Side-chain substitutions in a minibinder against a bacterial SRPBCC family protein

The starting design was a helical minibinder of 83 residues that lay against a bacterial SRPBCC family protein chiefly through its second helix, with support from the third helix and the loop after it.

Target sequence: MASIQKELIIEVDAGRVWSVLRDVAHVDRLFAGVLTGARLDGDVRTVTFANGLVVRERIIGIDDARQRVVYSVLDQPFQHHSASMHVLPEEGERCRFIWISDFLPNSLVEMVSPLVEDGARVMKQNLESGRTPPP

Starting binder sequence: DDEVRAAYREFIGEPMSDEDLQAYLWFRNAMQTFAEKYADDLDLLERKLERALADLSPDIKRFLRRVRREFLEPLRRRARRRR

In silico complex, binder last:
């Protein structure tokens, strides 16, 4: 099983980051520049990437006590997919953001890794700039 | 999507499944993202893209190799001109 763990420090306090992250229906605001849209219908979120990729994700859980959200990509090419985004407090109005993705088949790591890297960078920039679309 | 499905049908000879369309869209996104990261090592970029195809069925794999070739050719041509 392929596993990607991306960890970074965000120069925004954990509570504020979590307030944006837990609003799963508007994940496109968090990832503005990479995502162009998001819609939640029941527990299934549909996100649209700037390049036209459309991805359906089941929201597995939103855990406010842990500040952790879990979701699963539903469609091919994945045989299995589970991912989480987790926010932990750090000193000095900062937080640690941990994004873990576990999936099959293993070869998909080459497709998924660039999305996680680019997404993490854009998300950090958006949060630290105070920009959360729509303006 | 309609243009991609038409290109697939022309090249492969069969209609493109929804599953294969999703594989194409994921692969296209990876190509675009990796091109910026590995602009200075196109051989590495090509190897990473080939590994991404490993578990796909033969027809979609053949199609995506063509897509990759058409994507890399202009990049390799530009790299040669800068020498």

Binder Trp26 rested in a hydrophobic patch formed by target Leu53, Val55, Pro77, Phe78, Met111 and Leu115. Nearby, binder Arg28 and Asn29 donated hydrogen bonds to target Asn51, while binder Phe27, Ala30 and Ala52 surrounded target Met111. Toward the edge, binder Lys48 and Arg51 formed salt bridges with target Glu110, and binder Asp55 was hydrogen-bonded to target Ser107.

All structures and binding outcomes described here were computed, and no measurement of affinity supports them. Each mutant was built from and compared with the template, meaning the best design up to that point. Every substitution was in the binder.

Changing tryptophan 26 to phenylalanine left predicted binding about the same. The smaller ring on the second helix still met target Leu53, Val55, Pro77 and Phe78 but no longer reached Met111 or Leu115. The patch apparently accepted either aromatic side chain in this setting, and the starting design remained the template.

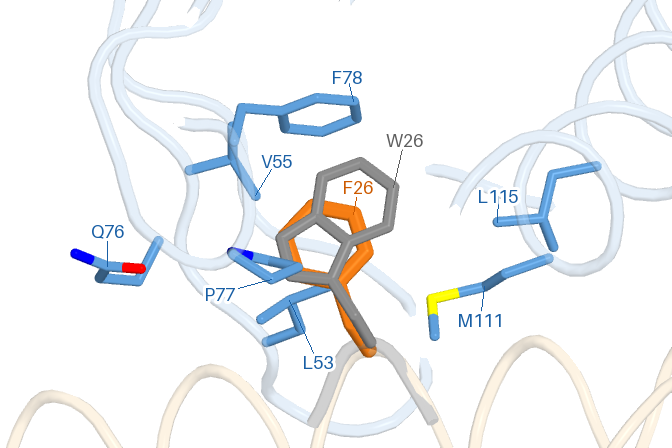
Tryptophan 26 to phenylalanine near target Leu53, Pro77, Phe78 and Met111, with the old side chain gray, the new one orange and target residues blue. In every panel, a dashed line is a polar contact in that particular model; the description keeps to bonds found in a majority of the models.

With alanine 23 changed to threonine, predicted affinity increased. The alanine, a helical turn before Trp26, had only grazed target Met111, whereas threonine lay lightly against both Met111 and Pro77. Its short, branched side chain may have filled a little space at the rim of the patch, although such faint contacts explain the gain only in part. This mutant became the template.

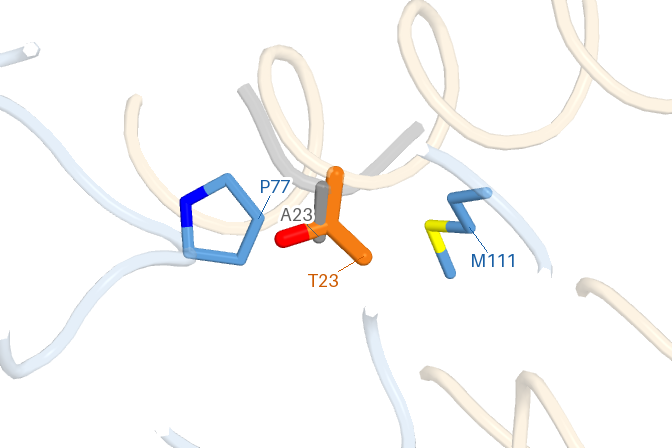
Alanine 23 to threonine, shown with target Pro77 and Met111.

The mutant combining glutamate 19 to aspartate with alanine 30 to lysine was a far poorer predicted binder. In the template, Glu19 had touched target Gln76 and Ala30 had sat against target Met111. The mutant could not be placed reliably, so its contacts were unknown. A long, charged lysine would plausibly fit badly where a methyl group had faced methionine, but the shortening of residue 19 could also have contributed.

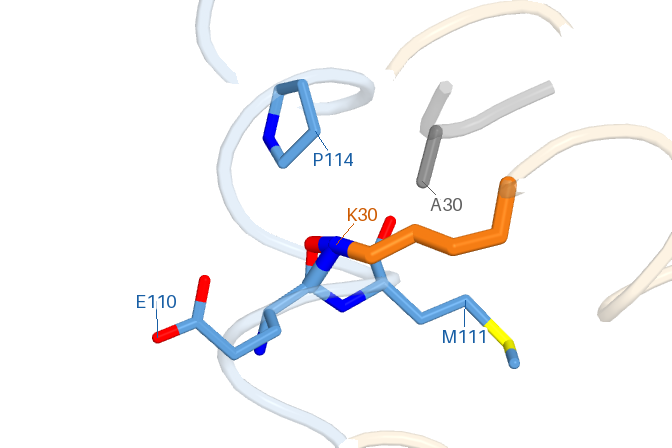
Alanine 30 to lysine, shown with target Glu110, Met111 and Pro114.

Replacing leucine 25 with isoleucine made no appreciable difference to computed binding. Leucine had touched target Leu53, and its isomer touched Asn51 and Gly52 as well, while binder Trp26 exchanged target Val55 for Val112. A longer set of neighbors thus brought no evident benefit, and leucine was retained.

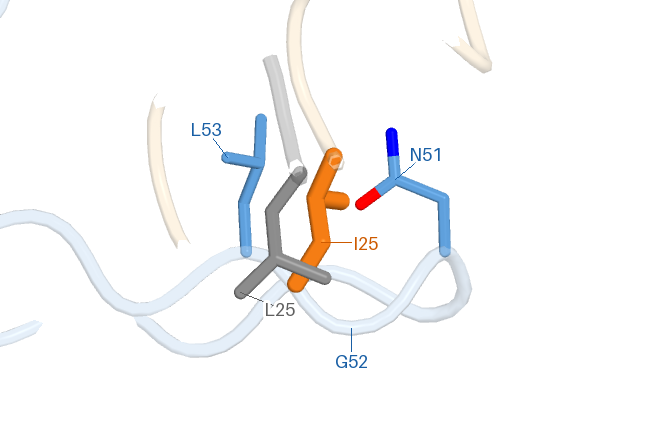
Leucine 25 to isoleucine beside target Asn51, Gly52 and Leu53.

Predicted binding was stronger when tryptophan 26 to phenylalanine was paired with asparagine 29 to histidine. In this template Asn29 had leaned only on target Leu115. Histidine, which offers both a flat ring and polar nitrogens, met target Phe49, Leu53 and Leu115 and formed a hydrogen bond with Asn51. Phe26 gave up target Leu53 and Val55 and settled among Pro77, Phe78, Met111 and Leu115, and binder Gln32 gained a hydrogen bond to target Asn51. Since phenylalanine alone had been neutral earlier, histidine or the fit of the two rings together was the likely source of the gain. Both substitutions entered the template.

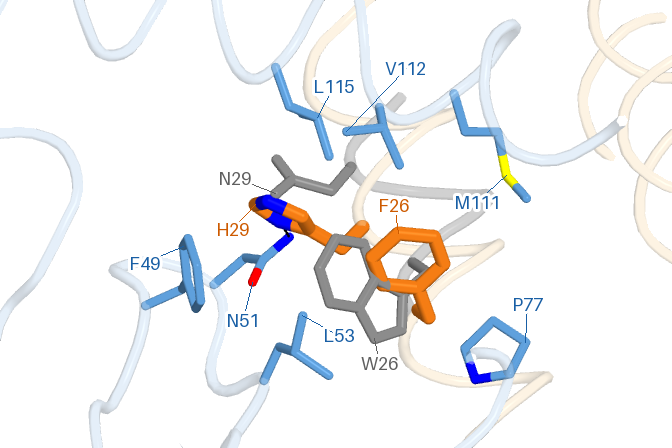
Tryptophan 26 to phenylalanine and asparagine 29 to histidine among target Phe49, Asn51, Leu53, Pro77, Met111 and Leu115.

Glutamine 32 to serine together with arginine 51 to phenylalanine sent computed binding sharply down. Serine, being shorter, lost the hydrogen bond to target Asn51, and binder His29 lost its own bond to that residue. On the third helix, phenylalanine lay against target Ser107 and Glu110 but could not reproduce the arginine's salt bridge to Glu110. Polar pairings had been removed at two separate sites, and either loss might have been costly. The template was kept.

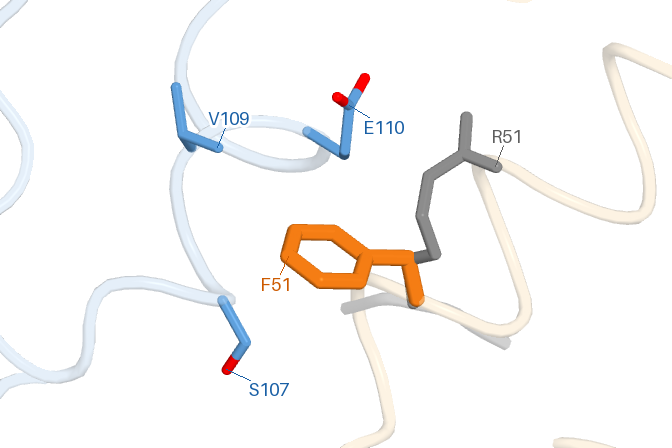
Arginine 51 to phenylalanine, shown with target Ser107, Val109 and Glu110.

A mutant carrying glutamate 19 to leucine and phenylalanine 26 to tryptophan showed a large decrease in predicted affinity. Leucine still touched target Gln76, though without a polar group to offer it. Tryptophan regained target Leu53 and Val55 at the expense of Met111, while binder His29 lost target Leu53 and binder Gln32 lost its hydrogen bond. The larger ring may have competed with the histidine for room, but its effect could not be separated from that of the leucine. Neither change was adopted.

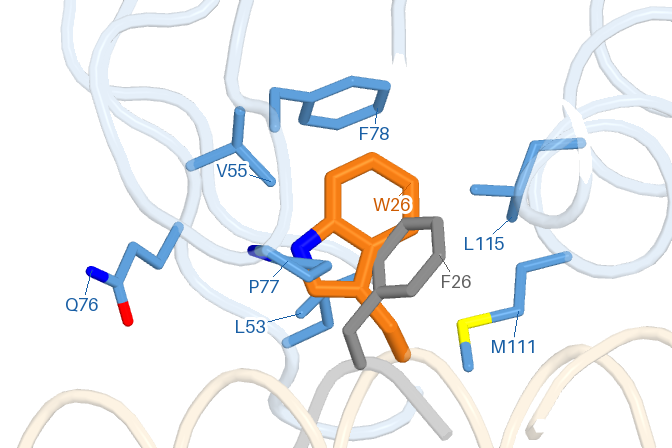
Phenylalanine 26 to tryptophan, shown with target Leu53, Val55, Pro77, Phe78 and Met111.

When phenylalanine 26 to tryptophan was instead accompanied by leucine 56 to valine, predicted binding was weaker. Tryptophan again reached target Leu53 and Val55 and left Met111, and binder Phe34 also lost touch with Met111. Residue 56, in the loop after the third helix, had no persistent contact with the target in either form. The result suggested that phenylalanine suited a template containing His29, although valine could have acted indirectly through the binder's fold. Phe26 and Leu56 stayed.

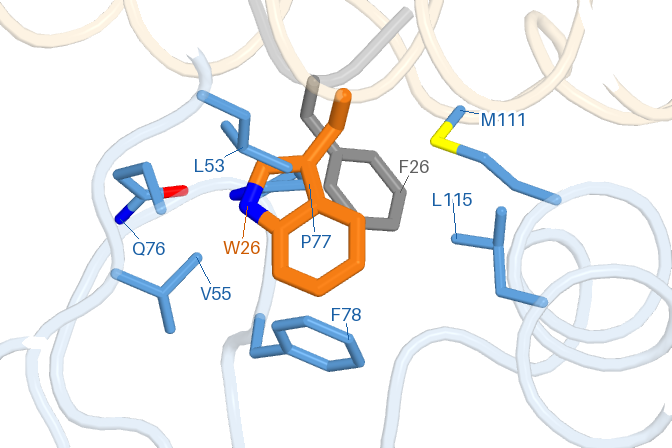
Phenylalanine 26 to tryptophan within the patch of target Leu53, Val55, Pro77, Phe78, Met111 and Leu115.

Alanine 30 to glutamate and alanine 54 to glutamate were jointly predicted to diminish binding. Glu30 extended from target Met111 to Leu115, bringing a carboxylate against nonpolar side chains, and binder His29 and Thr33 both lost Leu115. Glu54 on the third helix merely brushed target Ser107, as alanine had, and the salt bridge from binder Arg51 disappeared. As with the earlier lysine, a large, charged residue at position 30 seemed a plausible cause, though it was not tested alone. Both alanines were retained.

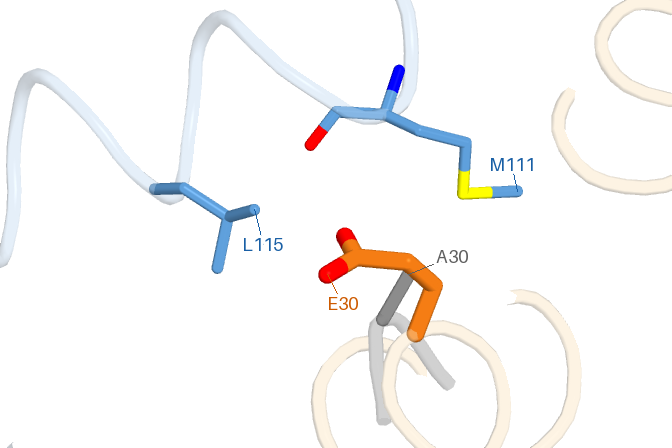
Alanine 30 to glutamate beside target Met111 and Leu115.

The combination of glutamate 19 to arginine and histidine 29 to glutamate gave much weaker predicted binding. Arginine kept the contact with target Gln76 while reversing the charge. Glu29 preserved the hydrogen bond to target Asn51 and the contacts with Phe49 and Leu115, but lost Leu53. A hydrogen bond alone was apparently insufficient, perhaps because a carboxylate is harder than a histidine ring to shelter among hydrophobic neighbors. Arg19 may have shared the blame, and the template stood.

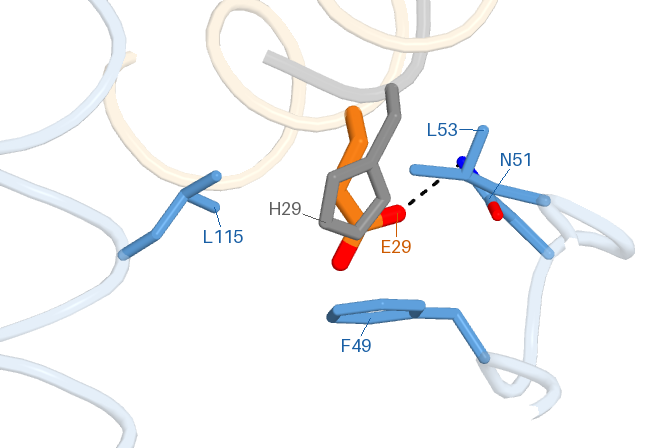
Histidine 29 to glutamate among target Phe49, Asn51, Leu53 and Leu115.

The single substitution of glutamine 22 to valine greatly decreased predicted affinity. From the early part of the second helix, glutamine had formed a hydrogen bond with the backbone of target Val54 and lain against Asp75 and Gln76. No trustworthy arrangement of the complex emerged for the mutant. Valine has neither the reach nor the amide needed for that bond, which suggested that Gln22 helped to anchor this end of the helix. It was kept.

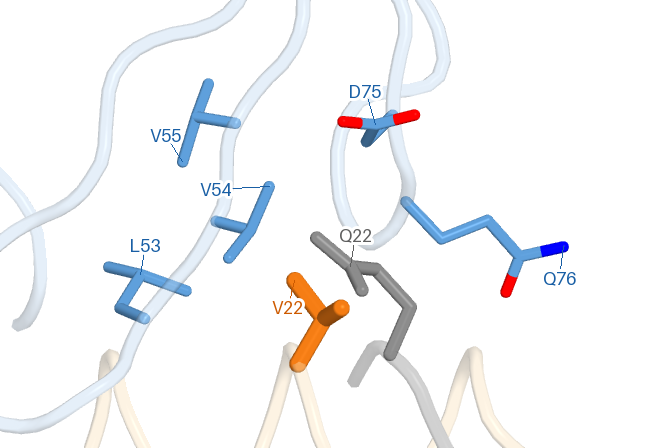
Glutamine 22 to valine, shown with target Val54, Asp75 and Gln76.

Computed binding went down with glutamate 19 to arginine and aspartate 55 to glycine. Arg19 again stayed beside target Gln76. In the loop, Asp55 had rested against target Pro105 and bonded to the Ser107 hydroxyl region, whereas glycine only skimmed Ser107. Loss of the hydrogen bond and added loop flexibility were both reasonable explanations, with the share due to arginine unresolved. The mutant was set aside.

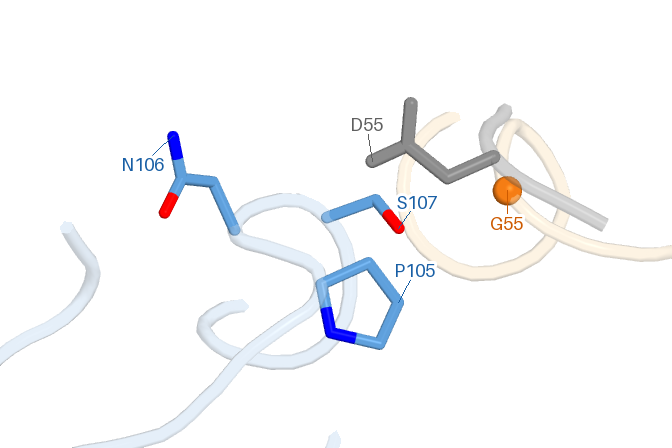
Aspartate 55 to glycine near target Pro105, Asn106 and Ser107.

Threonine 23 to tryptophan, made with phenylalanine 34 to arginine, produced a much poorer predicted binder. Tryptophan kept the threonine's contact with target Pro77 and added Leu108, but binder Gln22 next door lost target Asp75. Farther along the helix, Arg34 retained target Pro114 and lost Met111. Bulk at position 23 and charge on a nonpolar surface at position 34 could each have been harmful, and neither was carried forward.

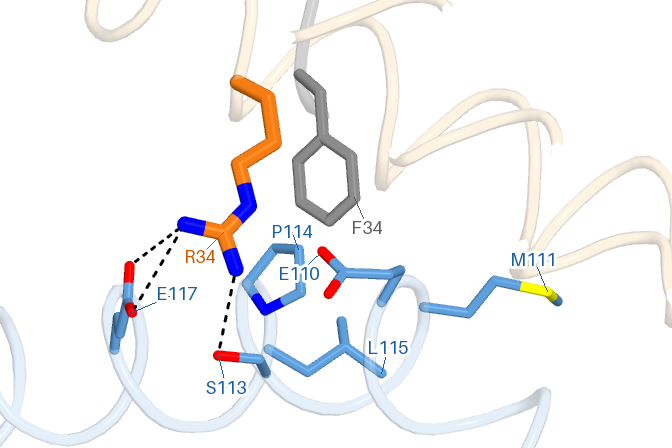
Phenylalanine 34 to arginine, shown with target Glu110, Met111, Pro114 and Glu117.

On its own, aspartate 55 to proline decreased predicted affinity. Proline touched target Ser107 without forming a hydrogen bond and lost Pro105. Contacts also shifted at a distance, with binder Phe27 leaving target Met111 and binder His29 losing its bond to target Asn51. Flexible glycine and rigid proline had now both appeared in poorer mutants, pointing to their shared lack of the aspartate's polar side chain. Asp55 remained.

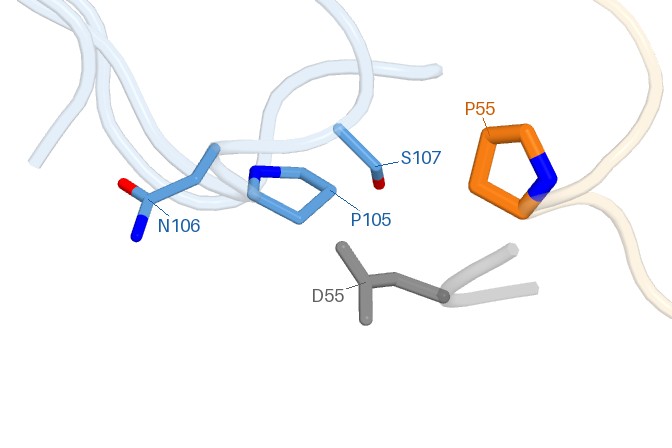
Aspartate 55 to proline near target Pro105, Asn106 and Ser107.

Predicted binding was weaker with threonine 23 changed to leucine. Both residues touched target Pro77, but the neighbors rearranged: binder Gln22 moved from target Asp75 toward Leu53, binder Phe27 lost target Met111, and binder His29 lost its hydrogen bond. New contacts from binder Leu25 did not compensate. Taken with the alanine and tryptophan results, this suggested a space that accommodated threonine but in which larger groups nudged the helix out of position. Threonine was retained.

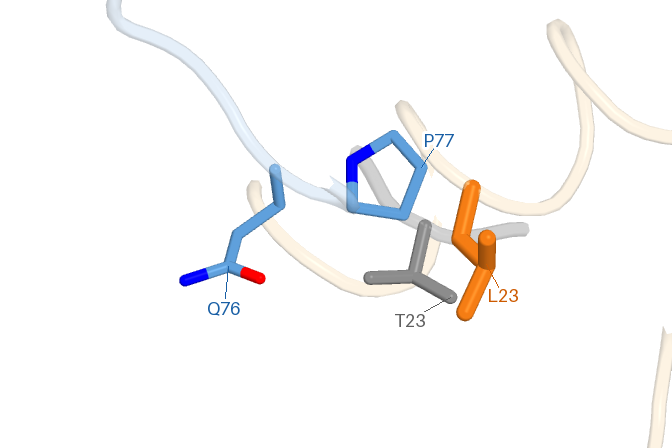
Threonine 23 to leucine beside target Gln76 and Pro77.

Two substitutions on the third helix, lysine 48 to arginine and alanine 52 to phenylalanine, were predicted to diminish binding. Arginine maintained the salt bridge to target Glu110 and added a hydrogen bond to its backbone. Phenylalanine kept the alanine's contact with target Met111 and also reached Pro77 and Leu108. These added contacts did not explain the decline, though crowding by the ring was one possibility. The template was unchanged.

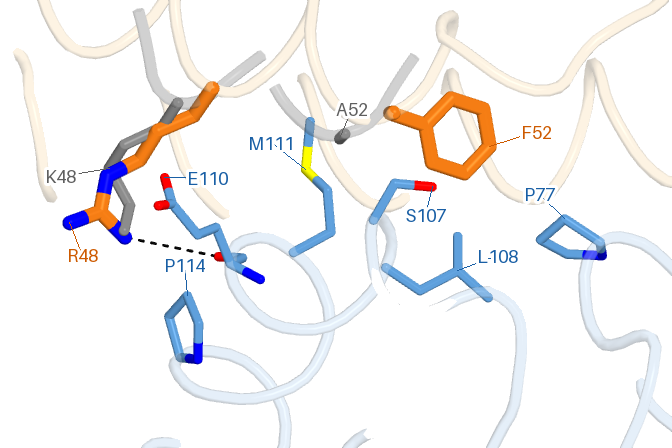
Lysine 48 to arginine and alanine 52 to phenylalanine, shown with target Pro77, Leu108, Glu110 and Met111.

With leucine 25 to arginine and phenylalanine 34 to methionine, predicted affinity increased greatly. Residue 25 had only glancing contact with target Leu53 before and after, and methionine met the same target Met111 and Pro114 as phenylalanine had, so the contacts left the gain unexplained. A flexible, nonpolar methionine might conform better to the target helix, and arginine might suit a largely exposed position while complementing the target's acidic character. Neither was tested alone, and the pair passed into the template together.

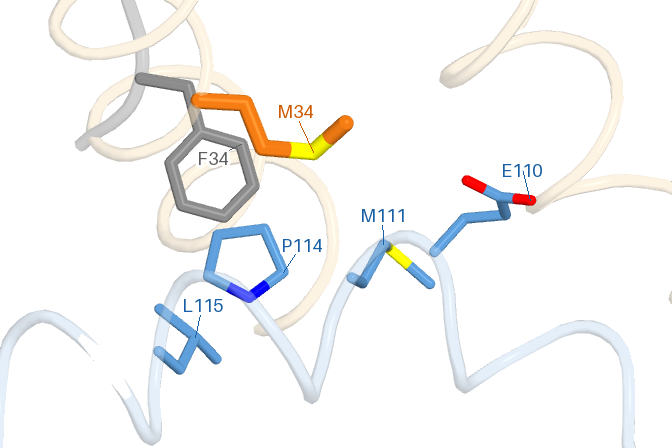
Phenylalanine 34 to methionine, shown with target Glu110, Met111, Pro114 and Leu115.

Computed binding was essentially unchanged by lysine 37 to arginine and isoleucine 60 to leucine. Lysine had just reached target Glu117, whereas arginine lay against both Glu117 and Pro114, without forming a salt bridge. Residue 60, on the fourth helix, stayed clear of any lasting contact. These conservative changes outside the core of the interface appeared to be tolerated, but were not adopted.

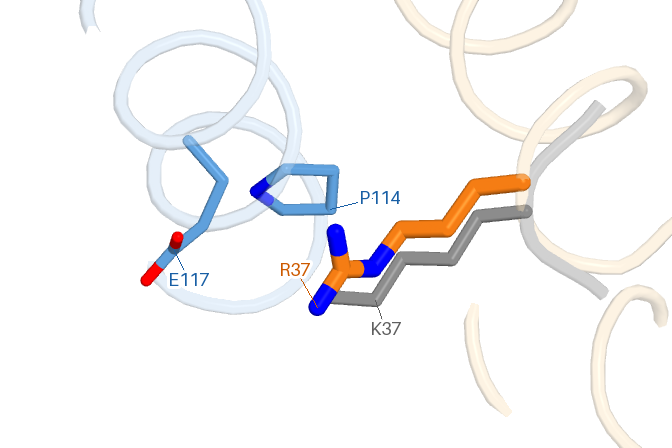
Lysine 37 to arginine beside target Pro114 and Glu117.

The mutant with phenylalanine 27 to leucine and arginine 51 to leucine was a poorer predicted binder. Leu27 still touched target Met111. Leu51 stayed against target Glu110 but could form no salt bridge, and binder Thr33 lost target Asp118. The result echoed the earlier phenylalanine at position 51 and was consistent with a need for positive charge there, although both mutants had carried a second substitution. The template was retained.

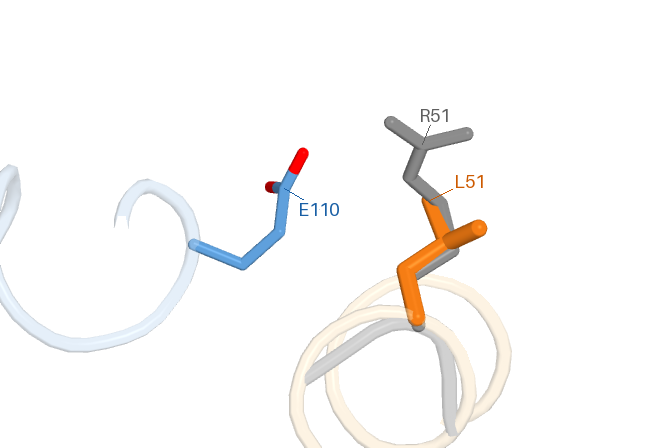
Arginine 51 to leucine beside target Glu110.

The best design overall was therefore the template containing Thr23, Arg25, Phe26, His29 and Met34, all on the second helix. Its predicted binding was far stronger than that of the starting design, and its interface was modelled with confidence.

Final binder sequence: DDEVRAAYREFIGEPMSDEDLQTYRFFRHAMQTMAEKYADDLDLLERKLERALADLSPDIKRFLRRVRREFLEPLRRRARRRR

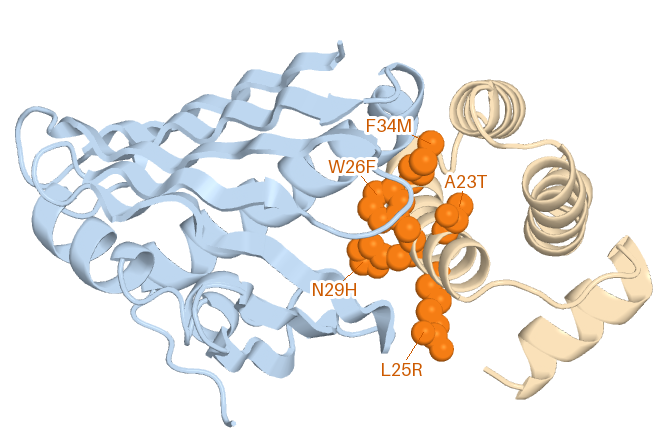
The whole final complex, with the target pale blue, the binder pale orange and the side chains that differ from the start as orange spheres.

For this target, the predictions favored a closely fitted nonpolar center. Binder position 26 called for an aromatic ring against target Pro77, Phe78, Met111 and Leu115, preferably phenylalanine when position 29 held histidine, which combined hydrophobic contact with a bond to target Asn51. Target Met111 was best surrounded by binder Phe27, small alanines at 30 and 52, and Met34, whose benefit was seen only alongside Arg25. Binder position 23 favored a compact threonine against target Pro77.

Around that center, the predictions favored specific polar partners: binder Gln22 for the backbone of target Val54 and binder Asp55 for target Ser107, each supported by a single substitution. With less direct evidence, they favored binder Gln32 for target Asn51, binder Glu19 beside target Gln76, and positive charges at binder positions 48 and 51 for target Glu110. The changes to avoid, judging by the poorer predicted binders, were charge at binder positions 29, 30 and 34, bulk at 23 and 52, and the exchange of a hydrogen bond or salt bridge for nonpolar contact alone.